Interviewer: The target is ribosome-binding factor A: MPKYKIKRIASDIERYLCDIIINEANDEILKSITITGCDLTNDLSYCKVYFTSLLEMDKKSLEKELNEAAPFLRGKLSKMIEIRHTPELKFIYDESISYGEKIENIIENLNREG

The starting nanobody, numbered sequentially rather than by an antibody scheme, is: QVQLQESGGGLVQAGGSLRLSCAASGRTSIIKVMGWFRQAPGKEREFVAAVEWSDGSTYNADSVKGRFTISRDNAKNTVSLQMNSLKPEDTAVYYCAADDTGILTSRSANYWGQGTQVTVSS

This is the structural model for those sequences.
Amino acid sequence: MPKYKIKRIASDIERYLCDIIINEANDEILKSITITGCDLTNDLSYCKVYFTSLLEMDKKSLEKELNEAAPFLRGKLSKMIEIRHTPELKFIYDESISYGEKIENIIENLNREG
Amino acid sequence: QVQLQESGGGLVQAGGSLRLSCAASGRTSIIKVMGWFRQAPGKEREFVAAVEWSDGSTYNADSVKGRFTISRDNAKNTVSLQMNSLKPEDTAVYYCAADDTGILTSRSANYWGQGTQVTVSS
């Protein structure tokens, strides 16, 4: 599989997952996440989905909630994606971004209340 | 607004079969997805299977694929879980759950039954 085709499919997965969550999730945790990237294997069988969240919540709990939803998200994705085999999904918290974003949001909230 | 009642739990030998049922009552028109979770002693609640109310699409946890089949009866507002080839590790309290959106998780489900015990003897 050419690298640009894998990157295009990964970008589509990212967009479709965001749409699915926005339109169909009732859980505020699921609605709070930002997908920061997808690592799709060359054979299209597996996709690591990296995310951040602005919620002040345990990272293991966030991963648990998202990975519990993975069969649903994969099922919904399979109806939108044009490849024959929909990859298995694994949600992984993106630690490098969430620390900085969390601090910036706290500072902004203090300025608004000040 | 929605009440869920499980039935069909019990004791069964390994390799055996059991059929669980969940009846929904009350304001059932808001249900978009129904399904099953289970919780074994000392373990966290885990997703088992679910069905979309509109088009009948089903979703199964990997641990039960090929052994459990979820089905719906829209006329009776029920879902059933046919459990075949049961193993001792399937022993758990099984909970029916429902939600008014399209994704069912243990945290997001709006409506829960009281649970029914399934025990698989070795």

Designer: All structures and binding outcomes here are computed predictions, not measurements.

Interviewer: Do the binder swaps I103K and R107H strengthen, weaken or preserve binding?

Designer: They weaken it greatly, by this estimate. In the binder's CDR3 loop, Ile103 rests against target Glu24, Ala25 and Phe72, and Arg107 against target Ile29 and Glu65. The variant has no reliable placement. Burying a lysine's charge beside Phe72 may be costly, but the swaps aren't separated. The starting design remains the incumbent.

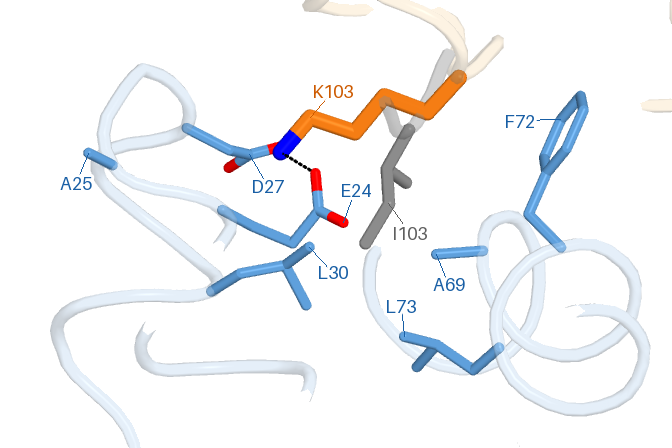
I103K near target Glu24, Ala25 and Phe72, with the old side chain gray, the new one orange and target residues blue. Only one of the repeated predictions is pictured each time, with dashes for its possible hydrogen bonds; the text goes by what most predictions agree on, which may be fewer bonds.

Interviewer: Can a variant with V33R, S57D and R107A out-bind the incumbent?

Designer: Yes, it is predicted to, and all three carry forward. In CDR1, Arg33 keeps valine's contact with target Phe72 and adds a salt bridge to target Glu24. In CDR2, Asp57 turns a hydrogen bond with target Lys79 into a salt bridge. Ala107 gives up target Ile29 but gains a backbone hydrogen bond to target Glu65. Charge pairing plausibly helps, though framework contacts also shift and no single swap can take the credit.

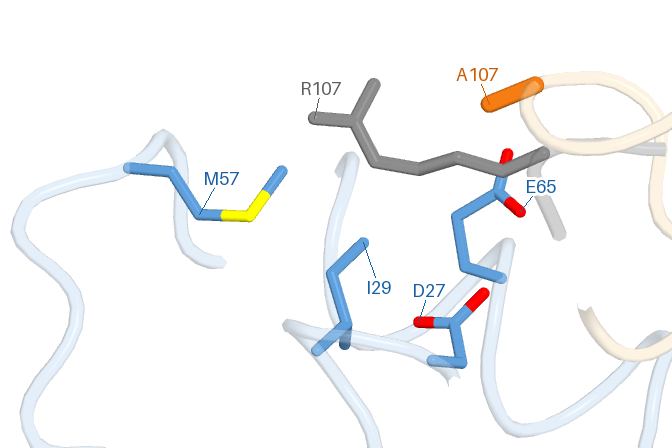
R107A beside target Ile29 and Glu65.

Interviewer: Any binding benefit from T105N?

Designer: None, it's a large predicted liability. Binder Thr105 hydrogen-bonds to target Glu65 and fits against Glu68 and Ala69 in the same helix. With asparagine, no dependable complex emerges. Both residues can hydrogen-bond, so I suspect threonine's branched shape and methyl group matter.

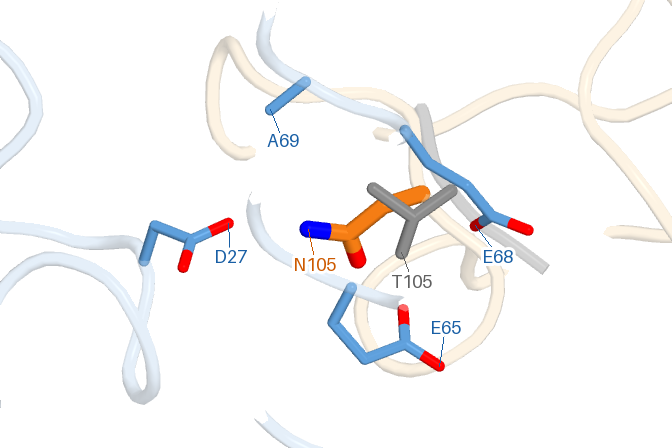
T105N beside target Glu65, Glu68 and Ala69.

Interviewer: With E52M, Y59L and A107H, is binding tighter or looser?

Designer: Much looser, as modelled. In the incumbent, Glu52 pairs with target Lys76, Tyr59 lies against target Pro71 and Phe72, and Ala107 sits close to target Glu65. This step removes a charge and a ring while adding bulk at 107. Any of these could hurt, and the variant's position is too uncertain to say which.

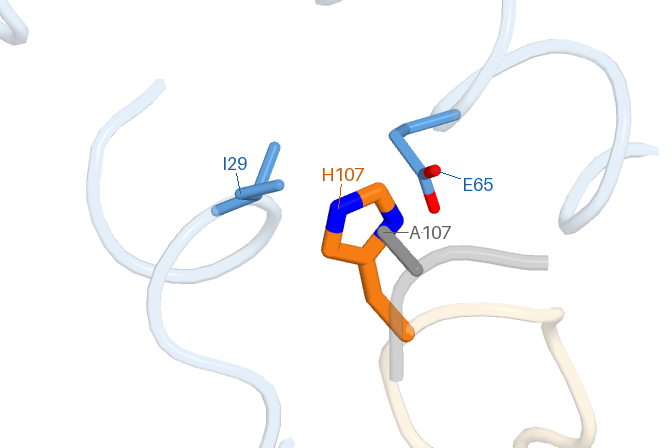
A107H near target Ile29 and Glu65.

Interviewer: Rank E52D, T101S and A107D together against the incumbent. Which binds more strongly?

Designer: The incumbent, by a wide predicted margin. The shorter Asp52 loses the bridge to target Lys76, while Ser101 only grazes target Asn26, as threonine does. Asp107 keeps the backbone bond but puts a negative charge beside target Glu65, so repulsion is a plausible contributor.

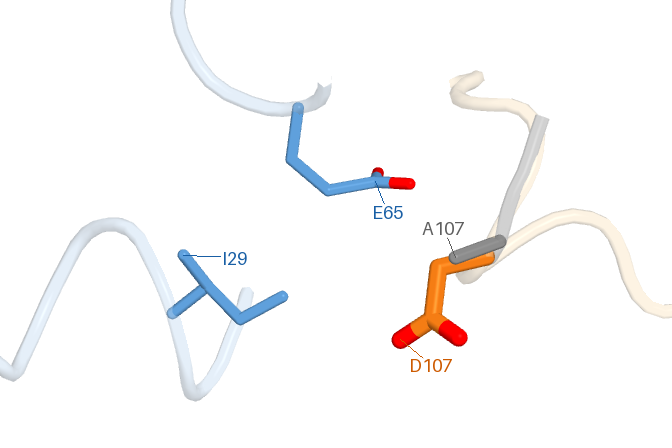
A107D near target Ile29 and Glu65.

Interviewer: What is your estimate for A107S alone?

Designer: It weakens binding, by this estimate. Ser107 hydrogen-bonds to target Glu65, but alanine's backbone bond and snug contact with that residue disappear. A hydroxyl seems a poor trade for that close fit.

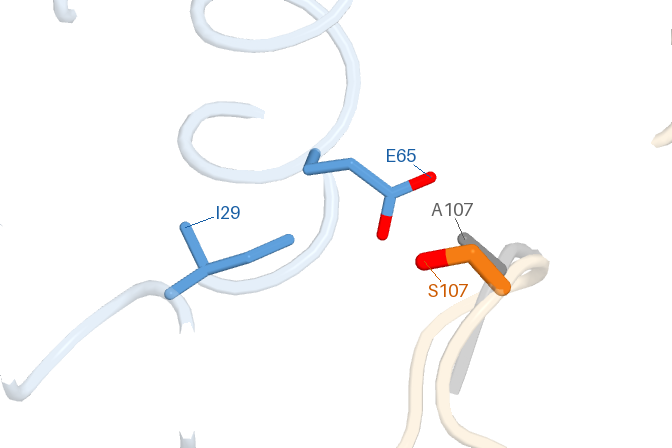
A107S near target Ile29 and Glu65.

Interviewer: Can Y59W out-bind the incumbent?

Designer: Yes, in the prediction, and it becomes the incumbent. Trp59 covers the same target residues as tyrosine, Pro71 and Phe72, and its broader ring may suit that nonpolar patch. Binder Ile103 also gains contact with target Glu24. Binder Glu52 loses its bridge to target Lys76, which suggests that pair is dispensable.

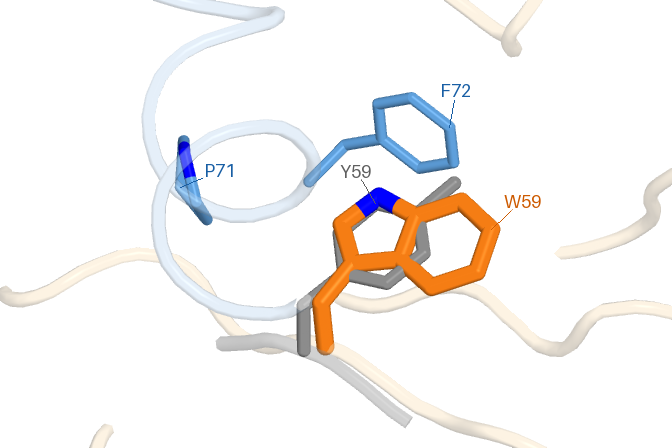
Y59W beside target Pro71 and Phe72.

Interviewer: Any benefit from D57G with S106G?

Designer: None, they're a major predicted liability. Gly57 loses the salt bridge to target Lys79. Gly106 keeps a backbone bond to target Glu68, but lacks serine's side-chain bonds to target Lys64 and Glu68. Glycines may also loosen the loops. Binder Glu52 regains its bridge without making up the loss.

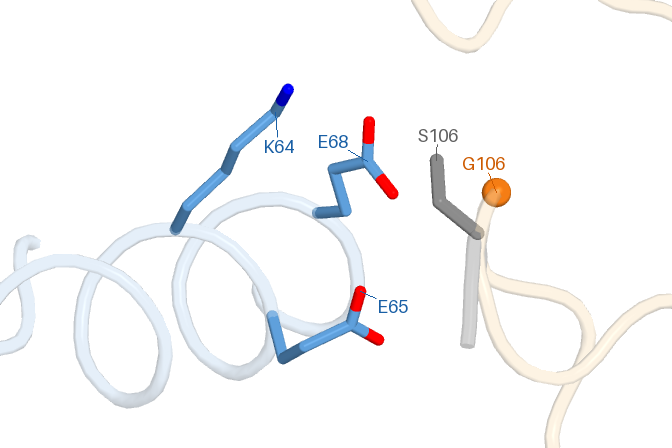
S106G beside target Lys64, Glu65 and Glu68.

Interviewer: Do D57E and T101K make binding tighter or looser?

Designer: Tighter, as computed, and both are kept. Glu57 maintains the bridge to target Lys79, perhaps more comfortably with its longer reach. Lys101 brushes target Asn26, as threonine does, and now Asp27 too, whose charge complements it. The contacts change too little to show which swap helps.

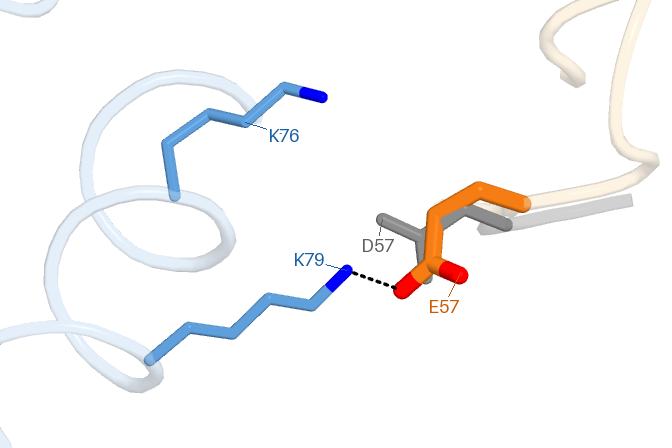
D57E near target Lys76 and Lys79.

Interviewer: Rank the reversal W59Y against the incumbent.

Designer: The incumbent is predicted to bind far more strongly. Tyr59 still meets target Pro71 and Phe72, but target Glu24 loses its salt bridges with binder Lys32 and Arg33 and its contact with binder Ile103. In this version of the binder, tryptophan may support a seating that brings those residues together.

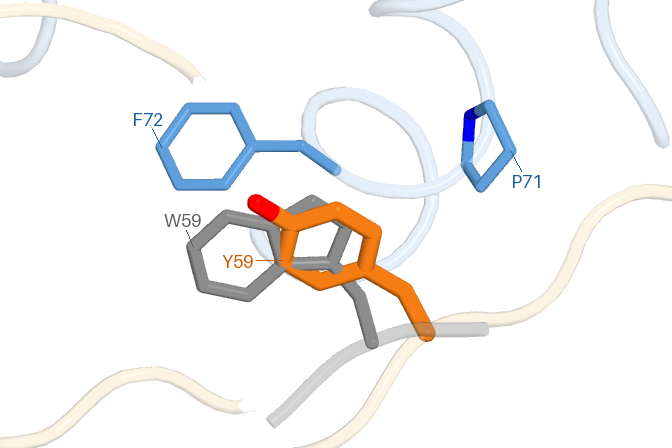
W59Y beside target Pro71 and Phe72.

Interviewer: Does W59M strengthen, weaken or preserve binding?

Designer: It weakens it sharply, by this estimate. Methionine also reaches target Pro71 and Phe72, yet both bridges to target Glu24 vanish again. A flexible nonpolar chain apparently cannot stand in for the broad, rigid ring here.

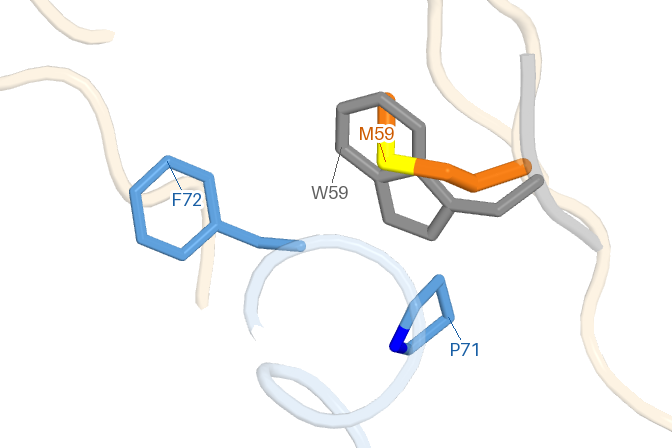
W59M beside target Pro71 and Phe72, with the old binder laid onto the new pose.

Interviewer: Can K101Y with G102H out-bind the incumbent?

Designer: No, it falls far short in the prediction. Glancing contacts become closer ones: Tyr101 leans on target Asn26 and adds a backbone bond to it, while His102 meets target Asp27. But binder Lys32 and Ile103 lose their contacts with target Glu24. The added bulk may pull CDR3 out of a better arrangement.

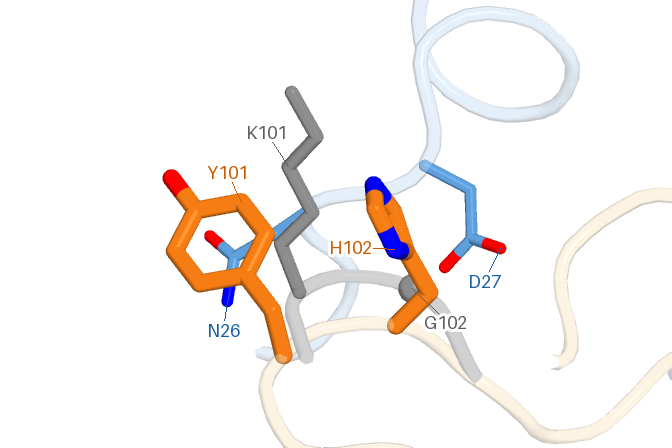
K101Y and G102H beside target Asn26 and Asp27.

Interviewer: Any benefit from I103E with S108T?

Designer: None, the predicted cost is large. Binder Ile103 nestles among target Glu24, Leu30, Ala69 and Phe72, whereas Ser108 only skims target Asp27 and Glu65. The variant cannot be placed with confidence. I suspect the charge in a largely nonpolar pocket, as with lysine earlier, though neither step changes 103 alone.

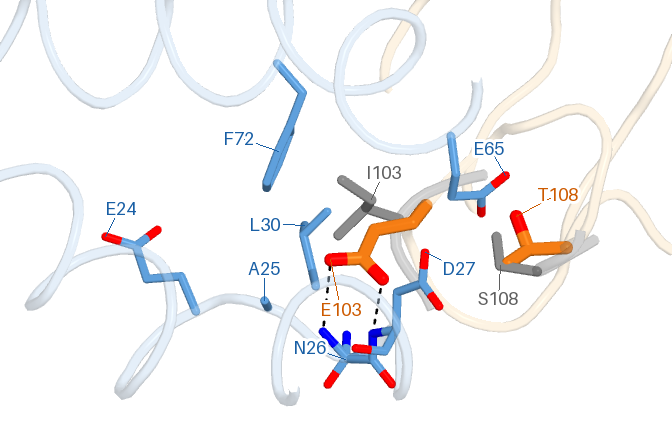
I103E and S108T among target Glu24, Asp27, Leu30, Glu65 and Phe72.

Interviewer: Does W53L bind more tightly or more loosely?

Designer: Neither, it is expected to bind about as well. Neither side chain holds a lasting contact with the target, which probably explains the tie. The incumbent keeps Trp53.

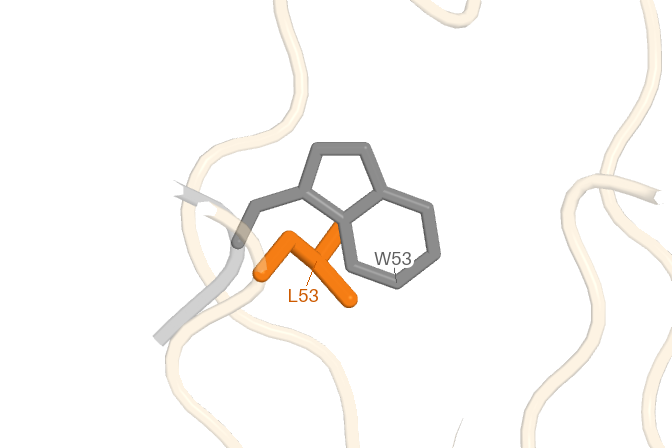
W53L, with no target residue close enough to draw.

Interviewer: Rank D99V against the incumbent.

Designer: The variant appears stronger in the prediction and takes over. Neither Asp99 nor Val99 steadily touches the target, so the effect may come through CDR3's shape or charge. Binder Ile103 gains contact with target Ala25, and binder Ser108 settles against target Asp27. However, the binder loses Lys32's salt bridge and Ile103's backbone bond to target Asp27, and its Arg33 nears the positive target Lys76. The contacts don't clearly explain the gain.

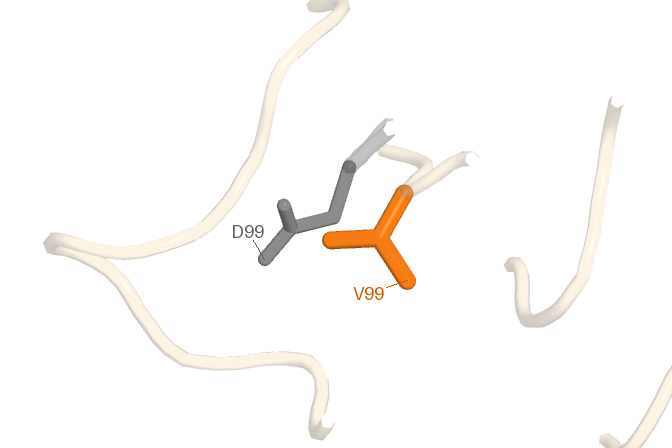
D99V, with no target residue close enough to draw.

Interviewer: What is your estimate for K101R, G102Y and T105I together?

Designer: They weaken binding greatly, by this estimate, leaving no trustworthy bound arrangement. In the incumbent, Lys101 rests on target Asn26, and Gly102 skims target Glu24 through Asn26, where tyrosine could crowd the loop. Isoleucine keeps Thr105's branching but lacks the hydroxyl for bonding to target Glu65. Their separate costs are unknown.

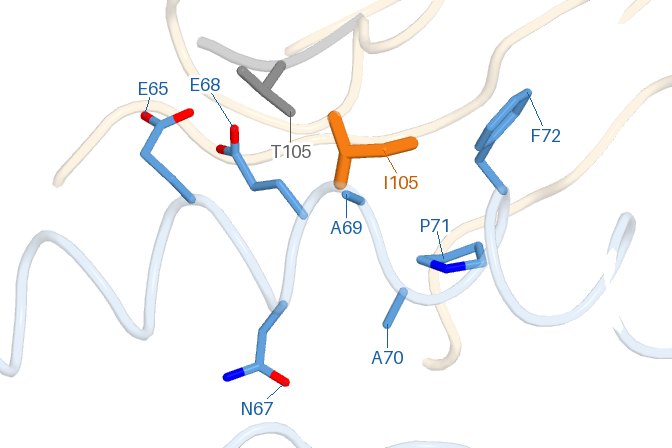
T105I near target Glu65, Glu68 and Ala69, with the variant laid onto the earlier design's pose.

Interviewer: With Val99 now in the binder, can W59Y out-bind the incumbent?

Designer: No, it's a predicted tie, so Trp59 stays. Tyrosine keeps target Pro71 and Phe72 and adds Gly75, and this time the contacts with target Glu24 survive. The same swap is very costly with Asp99 present, so tryptophan's advantage seems to depend on the rest of the binder.

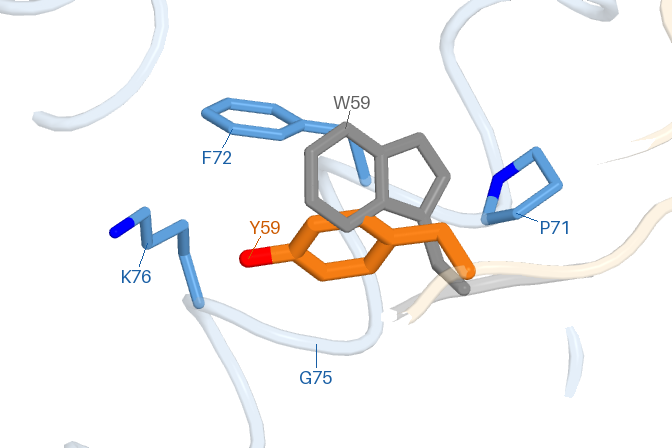
W59Y near target Pro71, Phe72 and Gly75.

Interviewer: Any binding benefit from S106E?

Designer: None, it's a serious predicted liability. Glu106 forms a salt bridge with target Lys64 and keeps the backbone bond to target Glu68. But it sacrifices serine's side-chain hydrogen bonds and puts its charge next to Glu68. A small, neutral hydroxyl probably serves these oppositely charged neighbors better.

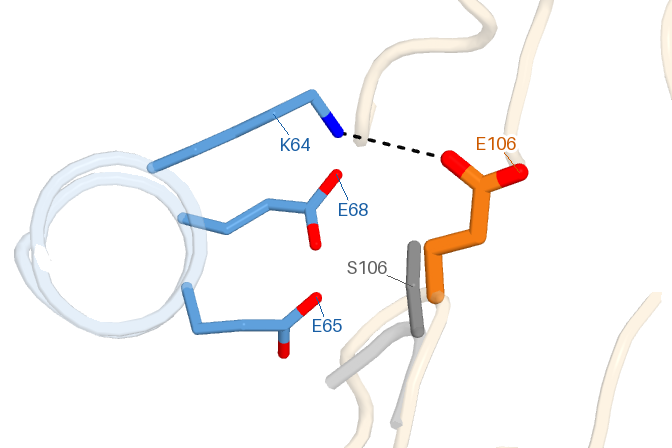
S106E beside target Lys64, Glu65 and Glu68.

Interviewer: Which design comes out best overall?

Designer: The one carrying V33R, S57E, Y59W, D99V, T101K and R107A. It is predicted to bind far better than the start, with a confidently modelled interface.

Its sequence is: QVQLQESGGGLVQAGGSLRLSCAASGRTSIIKRMGWFRQAPGKEREFVAAVEWSDGETWNADSVKGRFTISRDNAKNTVSLQMNSLKPEDTAVYYCAAVDKGILTSASANYWGQGTQVTVSS

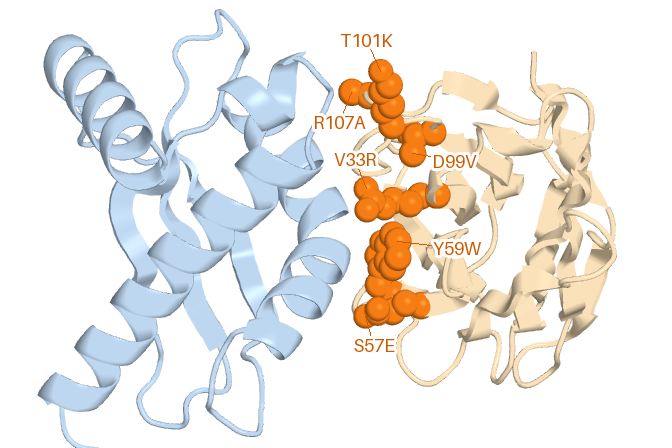
The final complex, with the target pale blue, the binder pale orange and side chains that differ from the start as orange spheres.

Interviewer: What does this target want from a binder?

Designer: The predictions favor nonpolar cover around target Phe72, from isoleucine at binder position 103 and an aromatic ring at 59, where tryptophan is more dependable than tyrosine. Around that patch they favor complementary charges: binder Arg33 facing target Glu24, and an acid at binder 57 facing target Lys79. Along the target helix from Lys64 to Ala69, they favor the binder's compact Thr105, Ser106 and Ala107, with their side-chain and backbone hydrogen bonds. Away from direct contact, valine is preferred to aspartate at binder 99.

On the binder, they argue against asparagine at 105, glutamate at 106 and serine at 107. Less certainly, since these swaps come in groups, they also disfavor charge at 103, bulky rings at 102, histidine or aspartate at 107, and glycine at 57 and 106.